# Shaping a minibinder against ferredoxin

The target is ferredoxin from Campylobacterota.

Target sequence: MAVIITDICISCDACLDECPTESIVDNDENPTGEDIYYVNPETCTECIGDNDAPACADACPTEGCIQWDNRDSAANPVRDGKTAGEPCVED

Starting binder sequence: PPKIVRRIVDRLRNGRSPRMILRRQASRMMRRQRRRSSARIIMNIRIYFDALIRRVRRRLASSSLVRRFVRTVERVFREYSRRILSR

A model of the two together, with the target as the first chain:
């Protein structure tokens, strides 16, 4: 289960600083090779038990940058009915 | 609110300058983006600082503290824009 960071990431560390499971790595450590930050889907909890919305998306200054991944979306109350590709939070 | 917003609001309420917090953040962004063009780095710092102003403004009742914060942000932004353009 995870959220994803998209190509409008501005490399500001805001999301990394807020993640409660330390699931986010900077652009130098992104395993996909993209020059943006990356969320580890193996450790990301979508903030279940920690927040009402993903802490990373709340912190991100770029509207729409952090979106729901299409994995394991069922029964996560934090998603609140939103689907893959939708922003986790709306400004 | 993000941790940095909380720290900034607390400093402003206690009569302290958040200038060093802002400088640290701008330096981090320069380092993360060292391979990008100067124009791109400056634009991304602008985006970040504008978002920060919005978030801090929401949490301050005092218009004088907001104005002081905005002036500090603009001073730091000008400082770092010059550094980035001269690299």
């Amino acid at each position: 289960m995870a959220v994803i960071i998209t190509d409008i990431c501005i490399s500001c560390d805001a999301c990394l600083d807020e993640c409660p499971t330390e699931s986010i790595v900077d652009n130098d450590e992104n395993p996909t090779g993209e020059d943006i930050y990356y969320v580890n889907p193996e450790t990301c909890t979508e903030c279940i038990g920690d927040n009402d919305a993903p802490a990373c998306a709340d912190a991100c200054p770029t509207e729409g940058c952090i979106q729901w991944d299409n994995r394991d979306s069922a029964a996560n109350p934090v998603r609140d009915g939103k689907t893959a590709g939708e922003p986790c939070v709306e400004d | 609110p993000p941790k940095i917003v909380r720290r900034i609001v607390d400093r402003l309420r206690n009569g302290r300058s958040p200038r060093m917090i802002l400088r640290r953040q701008a330096s981090r962004m320069m380092r993360r983006q060292r391979r990008r063009s100067s124009a791109r780095i400056i634009m991304n710092i602008r985006i970040y600082f504008d978002a920060l102003i919005r978030r801090v403004r929401r949490r301050l009742a005092s218009s004088s503290l907001v104005r002081r914060f905005v002036r500090t942000v603009e001073r730091v932004f000008r400082e770092y824009s010059r550094r980035i353009l001269s690299r």

All structures and effects described here are predicted rather than measured, and real binding may differ.

## Step 1: R11A and A51Y

Binder R11, in helix 1, has no lasting contact with the target, while A51, in helix 3, rests against target P61. Changing them to alanine and tyrosine is expected to make little difference, so the starting design remains the running best.

Y51 lies against target C60 and P61 and hydrogen-bonds to the backbone of D58 and A59. Binder R55, however, loses its hold on target A59 and C60 while gaining a salt bridge to D58. The tyrosine may largely take over contacts its neighbour already supplied.

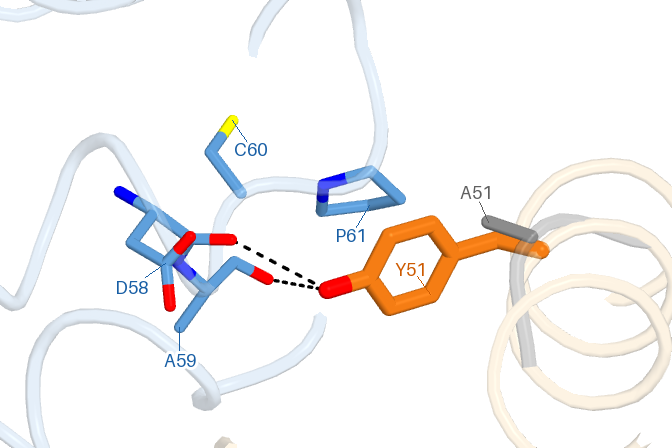
A51Y is shown with the old side chain in gray, the new one in orange, and target D58, A59, C60 and P61 in blue. Each close-up shows one of several predicted models, with close polar atoms joined by dashes; the description keeps to bonds found in a majority of the models.

## Step 2: Q33N and A51Y

A51Y is now paired with a shortening of binder Q33, which sits in helix 2 against target S11. The pair is expected to help, and both mutations enter the running best.

N33 hydrogen-bonds to the backbone of target I10, and binder R35 gains salt bridges to target D28 and D35. Y51 behaves much as before. The contrast with step 1 suggests that the shorter amide suits this target loop, although N33 is not tested alone.

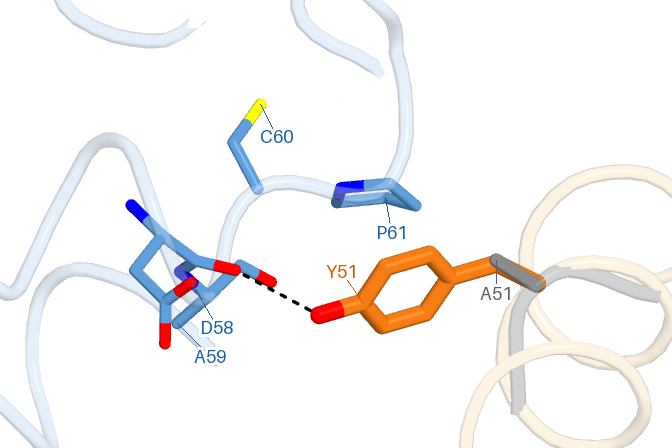
A51Y is shown beside target D58, A59, C60 and P61.

## Step 3: K3L and R55Y

Binder K3, in helix 1, lies against target E18 and hydrogen-bonds to the backbone of D17. Binder R55, in helix 3, holds target D58 through a salt bridge and a hydrogen bond. Substituting leucine and tyrosine is expected to hurt, and neither is kept.

L3 retains only the bond from its own backbone to target E18. Y55 merely grazes target D58, and binder Y51 loses some of its contacts. Removing positive charge beside acidic residues is a plausible cause, but the cost cannot be assigned to either mutation.

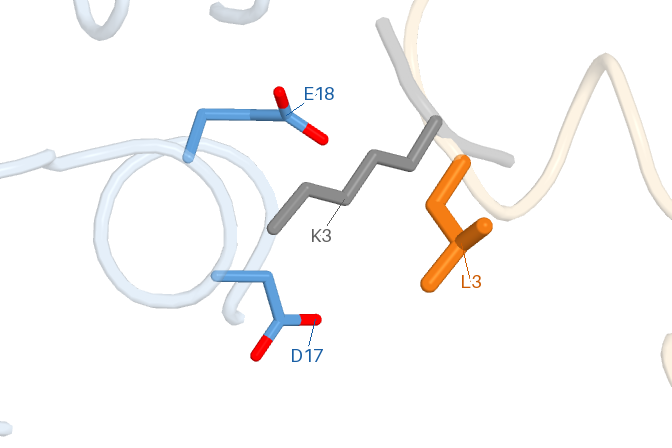
K3L is shown with target D17 and E18.

## Step 4: M29Y and R32H

Both mutations fall in binder helix 2. M29 nestles against target I10 and C12, while R32 forms salt bridges with target D13 and D26 and a hydrogen bond with Y37. The change is expected to hurt badly and is discarded.

H32 still touches target D26 and N27, but the salt bridges and the bond to Y37 are gone. Y29 bonds to the backbone of target I10, which binder N33 releases. Histidine probably lacks the reach and charge of arginine, and a rigid ring may fit less well than flexible methionine.

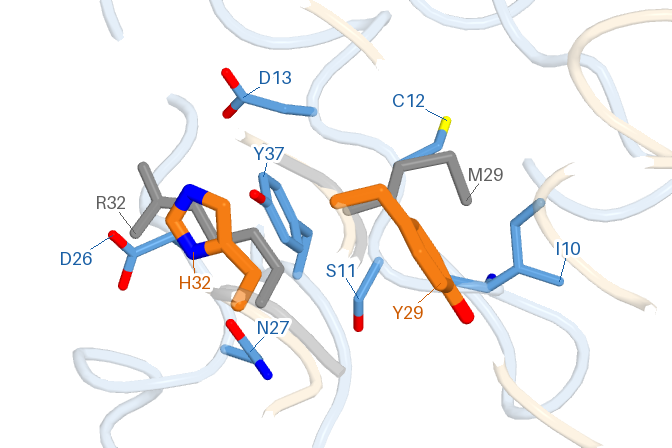
R32H and M29Y are shown among target I10, S11, C12, D13, D26, N27 and Y37.

## Step 5: R59E and V70I

Neither binder R59, in helix 3, nor V70, in helix 4, engages the target consistently. No appreciable effect is expected, and the running best stands.

The new residues also stay clear of the target, which probably explains why even a charge reversal is tolerated.

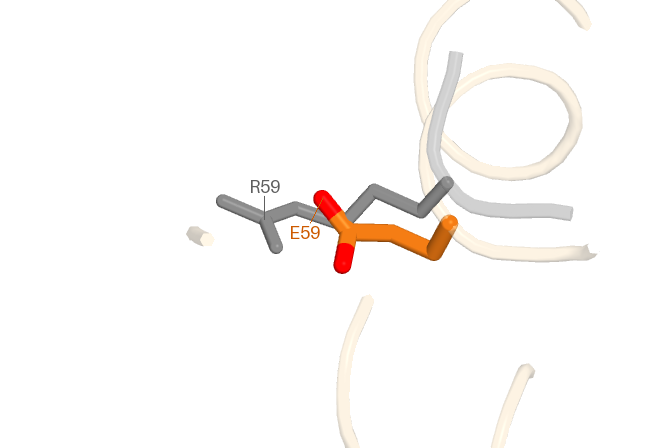
R59E is shown with no target residue near enough to draw.

## Step 6: V9I and M20L

Binder V9, in helix 1, and M20, in helix 2, also lack stable target contacts. These mutations are expected to be neutral and are not carried forward.

Each exchanges one hydrophobic side chain for another without creating a contact, so the interface appears undisturbed.

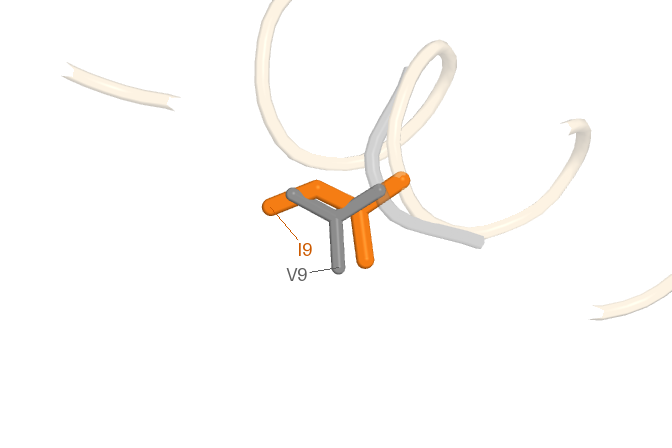
V9I is shown without any nearby target residue.

## Step 7: Y51A and R55H

Binder Y51 spans the target from D58 to P61, and binder R55 pairs with target D58. Replacing them with alanine and histidine is expected neither to help nor to hurt, so Y51 and R55 stay.

A51 touches only target P61, and H55 scarcely reaches D58. The contacts alone do not explain this tolerance. Exposed polar bonds compete with water and may contribute less than their appearance suggests.

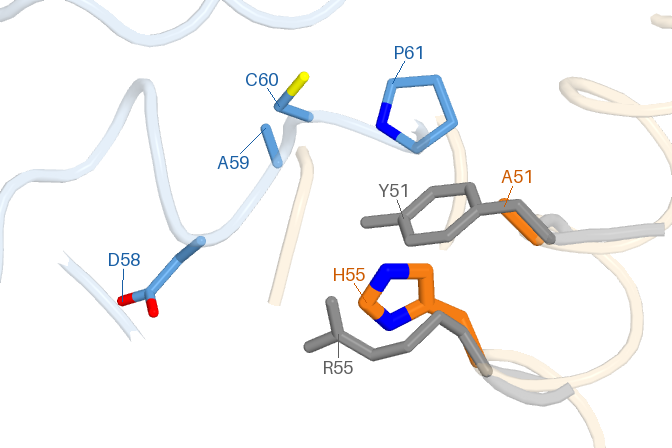
Y51A and R55H are shown against target D58, A59, C60 and P61.

## Step 8: P1D and R54A

P1, at the binder's amino terminus, brushes target D58, and R54, in binder helix 3, brushes target P61. This pair is expected to hurt and is dropped.

Neither replacement keeps a stable contact. Such small losses explain little, but both mutations make the binder less positive, which may weaken its predicted attraction to this acidic target.

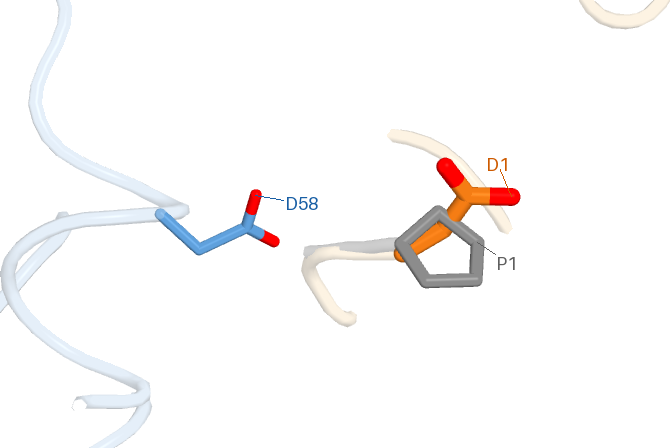
P1D is shown near target D58.

## Step 9: R34N and R58H

Binder R34, in the loop after helix 2, forms a salt bridge with target D28. Binder R58, in helix 3, just reaches target D91. The expected effect is negligible, and the running best is unchanged.

Both contacts disappear. Binder R35 also pairs with target D28, which may make R34 dispensable.

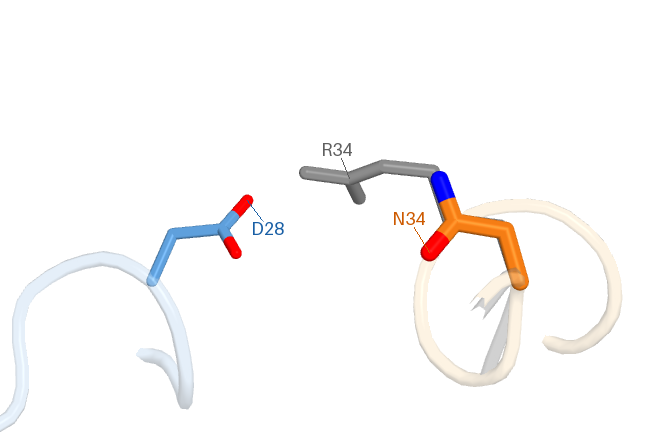
R34N is shown with target D28.

## Step 10: M29N and R58Y

Asparagine replaces binder M29, which covers target I10 and C12, and tyrosine replaces binder R58 near target D91. Together they are expected to hurt severely, and both are rejected.

The variant cannot be placed reliably on the target, so its contacts are unknown. A short polar side chain would plausibly suit the hydrophobic patch poorly, in keeping with step 4, although R58Y may contribute.

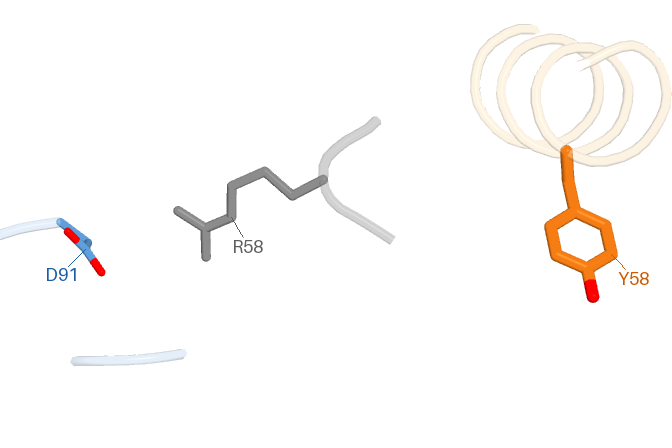
R58Y is shown near target D91, with the variant laid onto the earlier design's pose.

## Step 11: Y48V and R54Y

In binder helix 3, Y48 leans on target C12 and P61, while R54 only skims P61. Valine and tyrosine here are expected to leave matters much as they are, and neither is adopted.

V48 keeps the contact with target C12 but not P61, Y54 finds no lasting partner, and binder Y51 loses its bond to target A59. A smaller hydrophobic group thus seems sufficient at position 48.

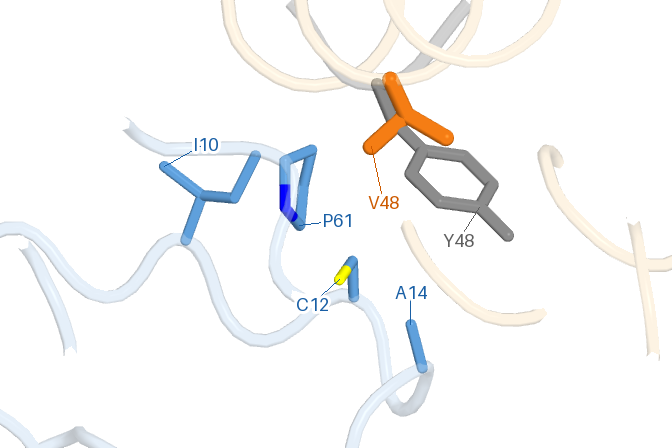
Y48V is shown with target I10, C12, A14 and P61.

## Step 12: N44Q and R58I

Binder N44, in helix 3, sits against target I10, and binder R58 has its marginal contact with target D91. Introducing glutamine and isoleucine is expected to hurt, so the running best holds.

Q44 still meets target I10, I58 has no regular partner, and binder R32 slips away from target S11. These modest shifts offer no clear explanation.

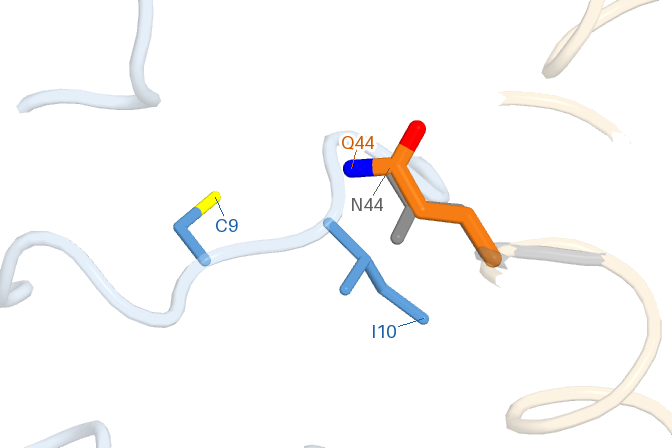
N44Q is shown beside target C9 and I10.

## Step 13: P1L and N44W

Binder P1, lightly touching target D58, becomes leucine, and binder N44, against target I10, becomes tryptophan. Little change is expected, and the pair is set aside.

W44 remains on target I10, while L1 grazes target E18 and D58. Binder R32 loses target S11, and binder R35 its salt bridge to target D35. Position 44 apparently has room for a large ring, so bulk alone is unlikely to explain step 12.

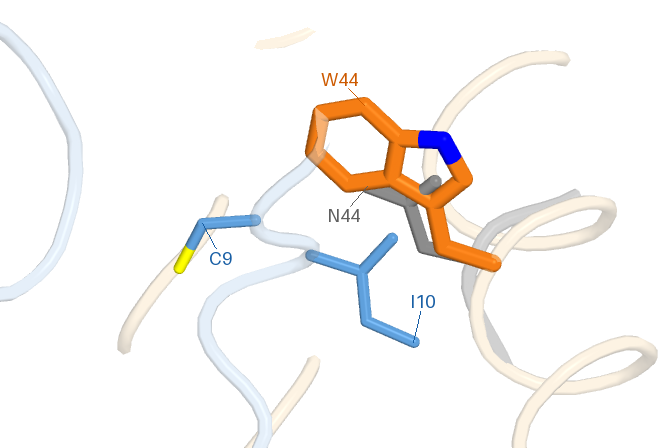
N44W is shown beside target C9 and I10.

## Step 14: P1F and R36W

Aromatic residues replace binder P1, near target D58, and binder loop residue R36, which holds target D35 by a salt bridge and a bond to its backbone. The combination is expected to hurt greatly and is not retained.

F1 bonds through its backbone to target D58. W36 hydrogen-bonds to target D35 without the salt bridge and settles on I10 and S11. Meanwhile, binder N33 trades its bond to target I10 for one to N27, and binder R32 loses target S11 and N27. The indole may crowd out a better arrangement, though P1F could share the blame.

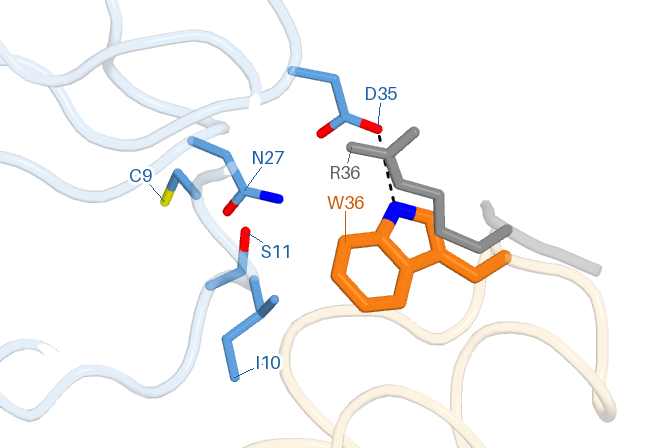
R36W is shown among target C9, I10, S11, N27 and D35.

## Step 15: R11A and Q25D

Binder R11 has no persistent target contact, and Q25, in helix 2, now touches target C12 only faintly. Alanine and aspartate at these positions are expected to help, and both join the running best.

Neither new residue engages the target. Binder R32 comes to rest on target Y37 while giving up S11 and its salt bridge to D13, and binder Y48 leaves target P61. These contacts do not readily explain the gain, which may be indirect. Since the binder becomes less positive, net charge alone is a poor guide.

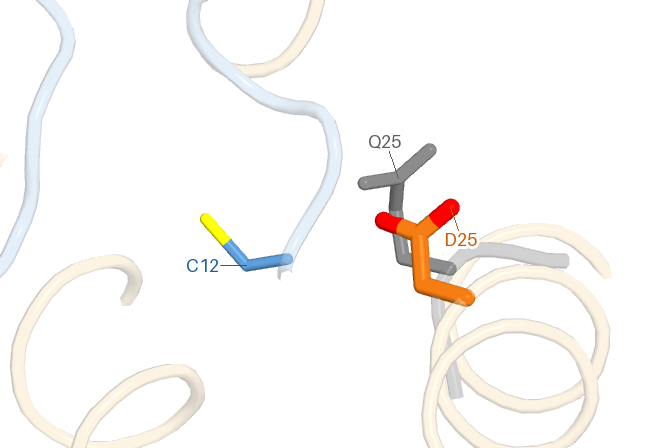
Q25D is shown near target C12.

## Step 16: N33Q and Y51A

These mutations reverse step 2. Binder N33 bonds to the backbone of target I10, while binder Y51 bonds to that of target A59 and rests on P61. The reversal is expected to hurt substantially, so N33 and Y51 remain.

Q33 keeps the bond to target I10 and adds contact with S11, whereas A51 retains only target P61. Binder R55 loses its salt bridge to target D58, although binder R32 and R36 regain bridges elsewhere. The size of the loss is not evident from these exchanges. Y51A is tolerated in step 7, which points toward position 33 or the combination, but the surrounding sequence differs.

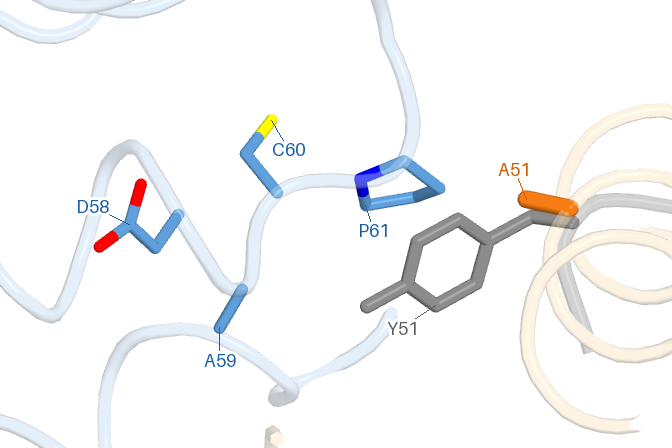
Y51A is shown with target D58, A59, C60 and P61.

## The design with R11A, Q25D, Q33N and A51Y

The overall best comes from step 15, and its four mutations together are expected to help greatly relative to the start.

Final binder sequence: PPKIVRRIVDALRNGRSPRMILRRDASRMMRRNRRRSSARIIMNIRIYFDYLIRRVRRRLASSSLVRRFVRTVERVFREYSRRILSR

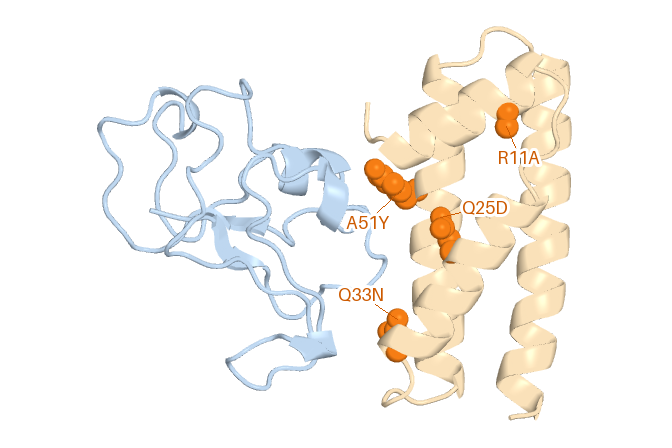
The final complex is shown with the target in pale blue, the binder in pale orange, and the side chains that differ from the start as orange spheres.

## What this target wants from a binder

The predictions favor hydrophobic cover for target I10 and C12, supplied by binder M29, I47 and Y48, with N44 alongside. Flexible methionine appears preferable at position 29, while position 48 tolerates valine and position 44 tryptophan.

Around this patch, they favor long, positive side chains that reach specific partners: binder K3 at target D17 and E18, R28 at D13, R32 at D26 and Y37, R35 at D28 and D35, and R36 at D35. They also favor binder N33 and Y51 together, a short amide bonding to the backbone of target I10 and an aromatic ring beside target A59 and P61. The salt bridges of binder R34 and R55 seem more expendable.

Because the mutations come in pairs, individual roles remain inferences. The predictions argue most strongly against designs with asparagine or tyrosine at binder position 29, histidine at 32, tryptophan at 36, or the joint loss of N33 and Y51.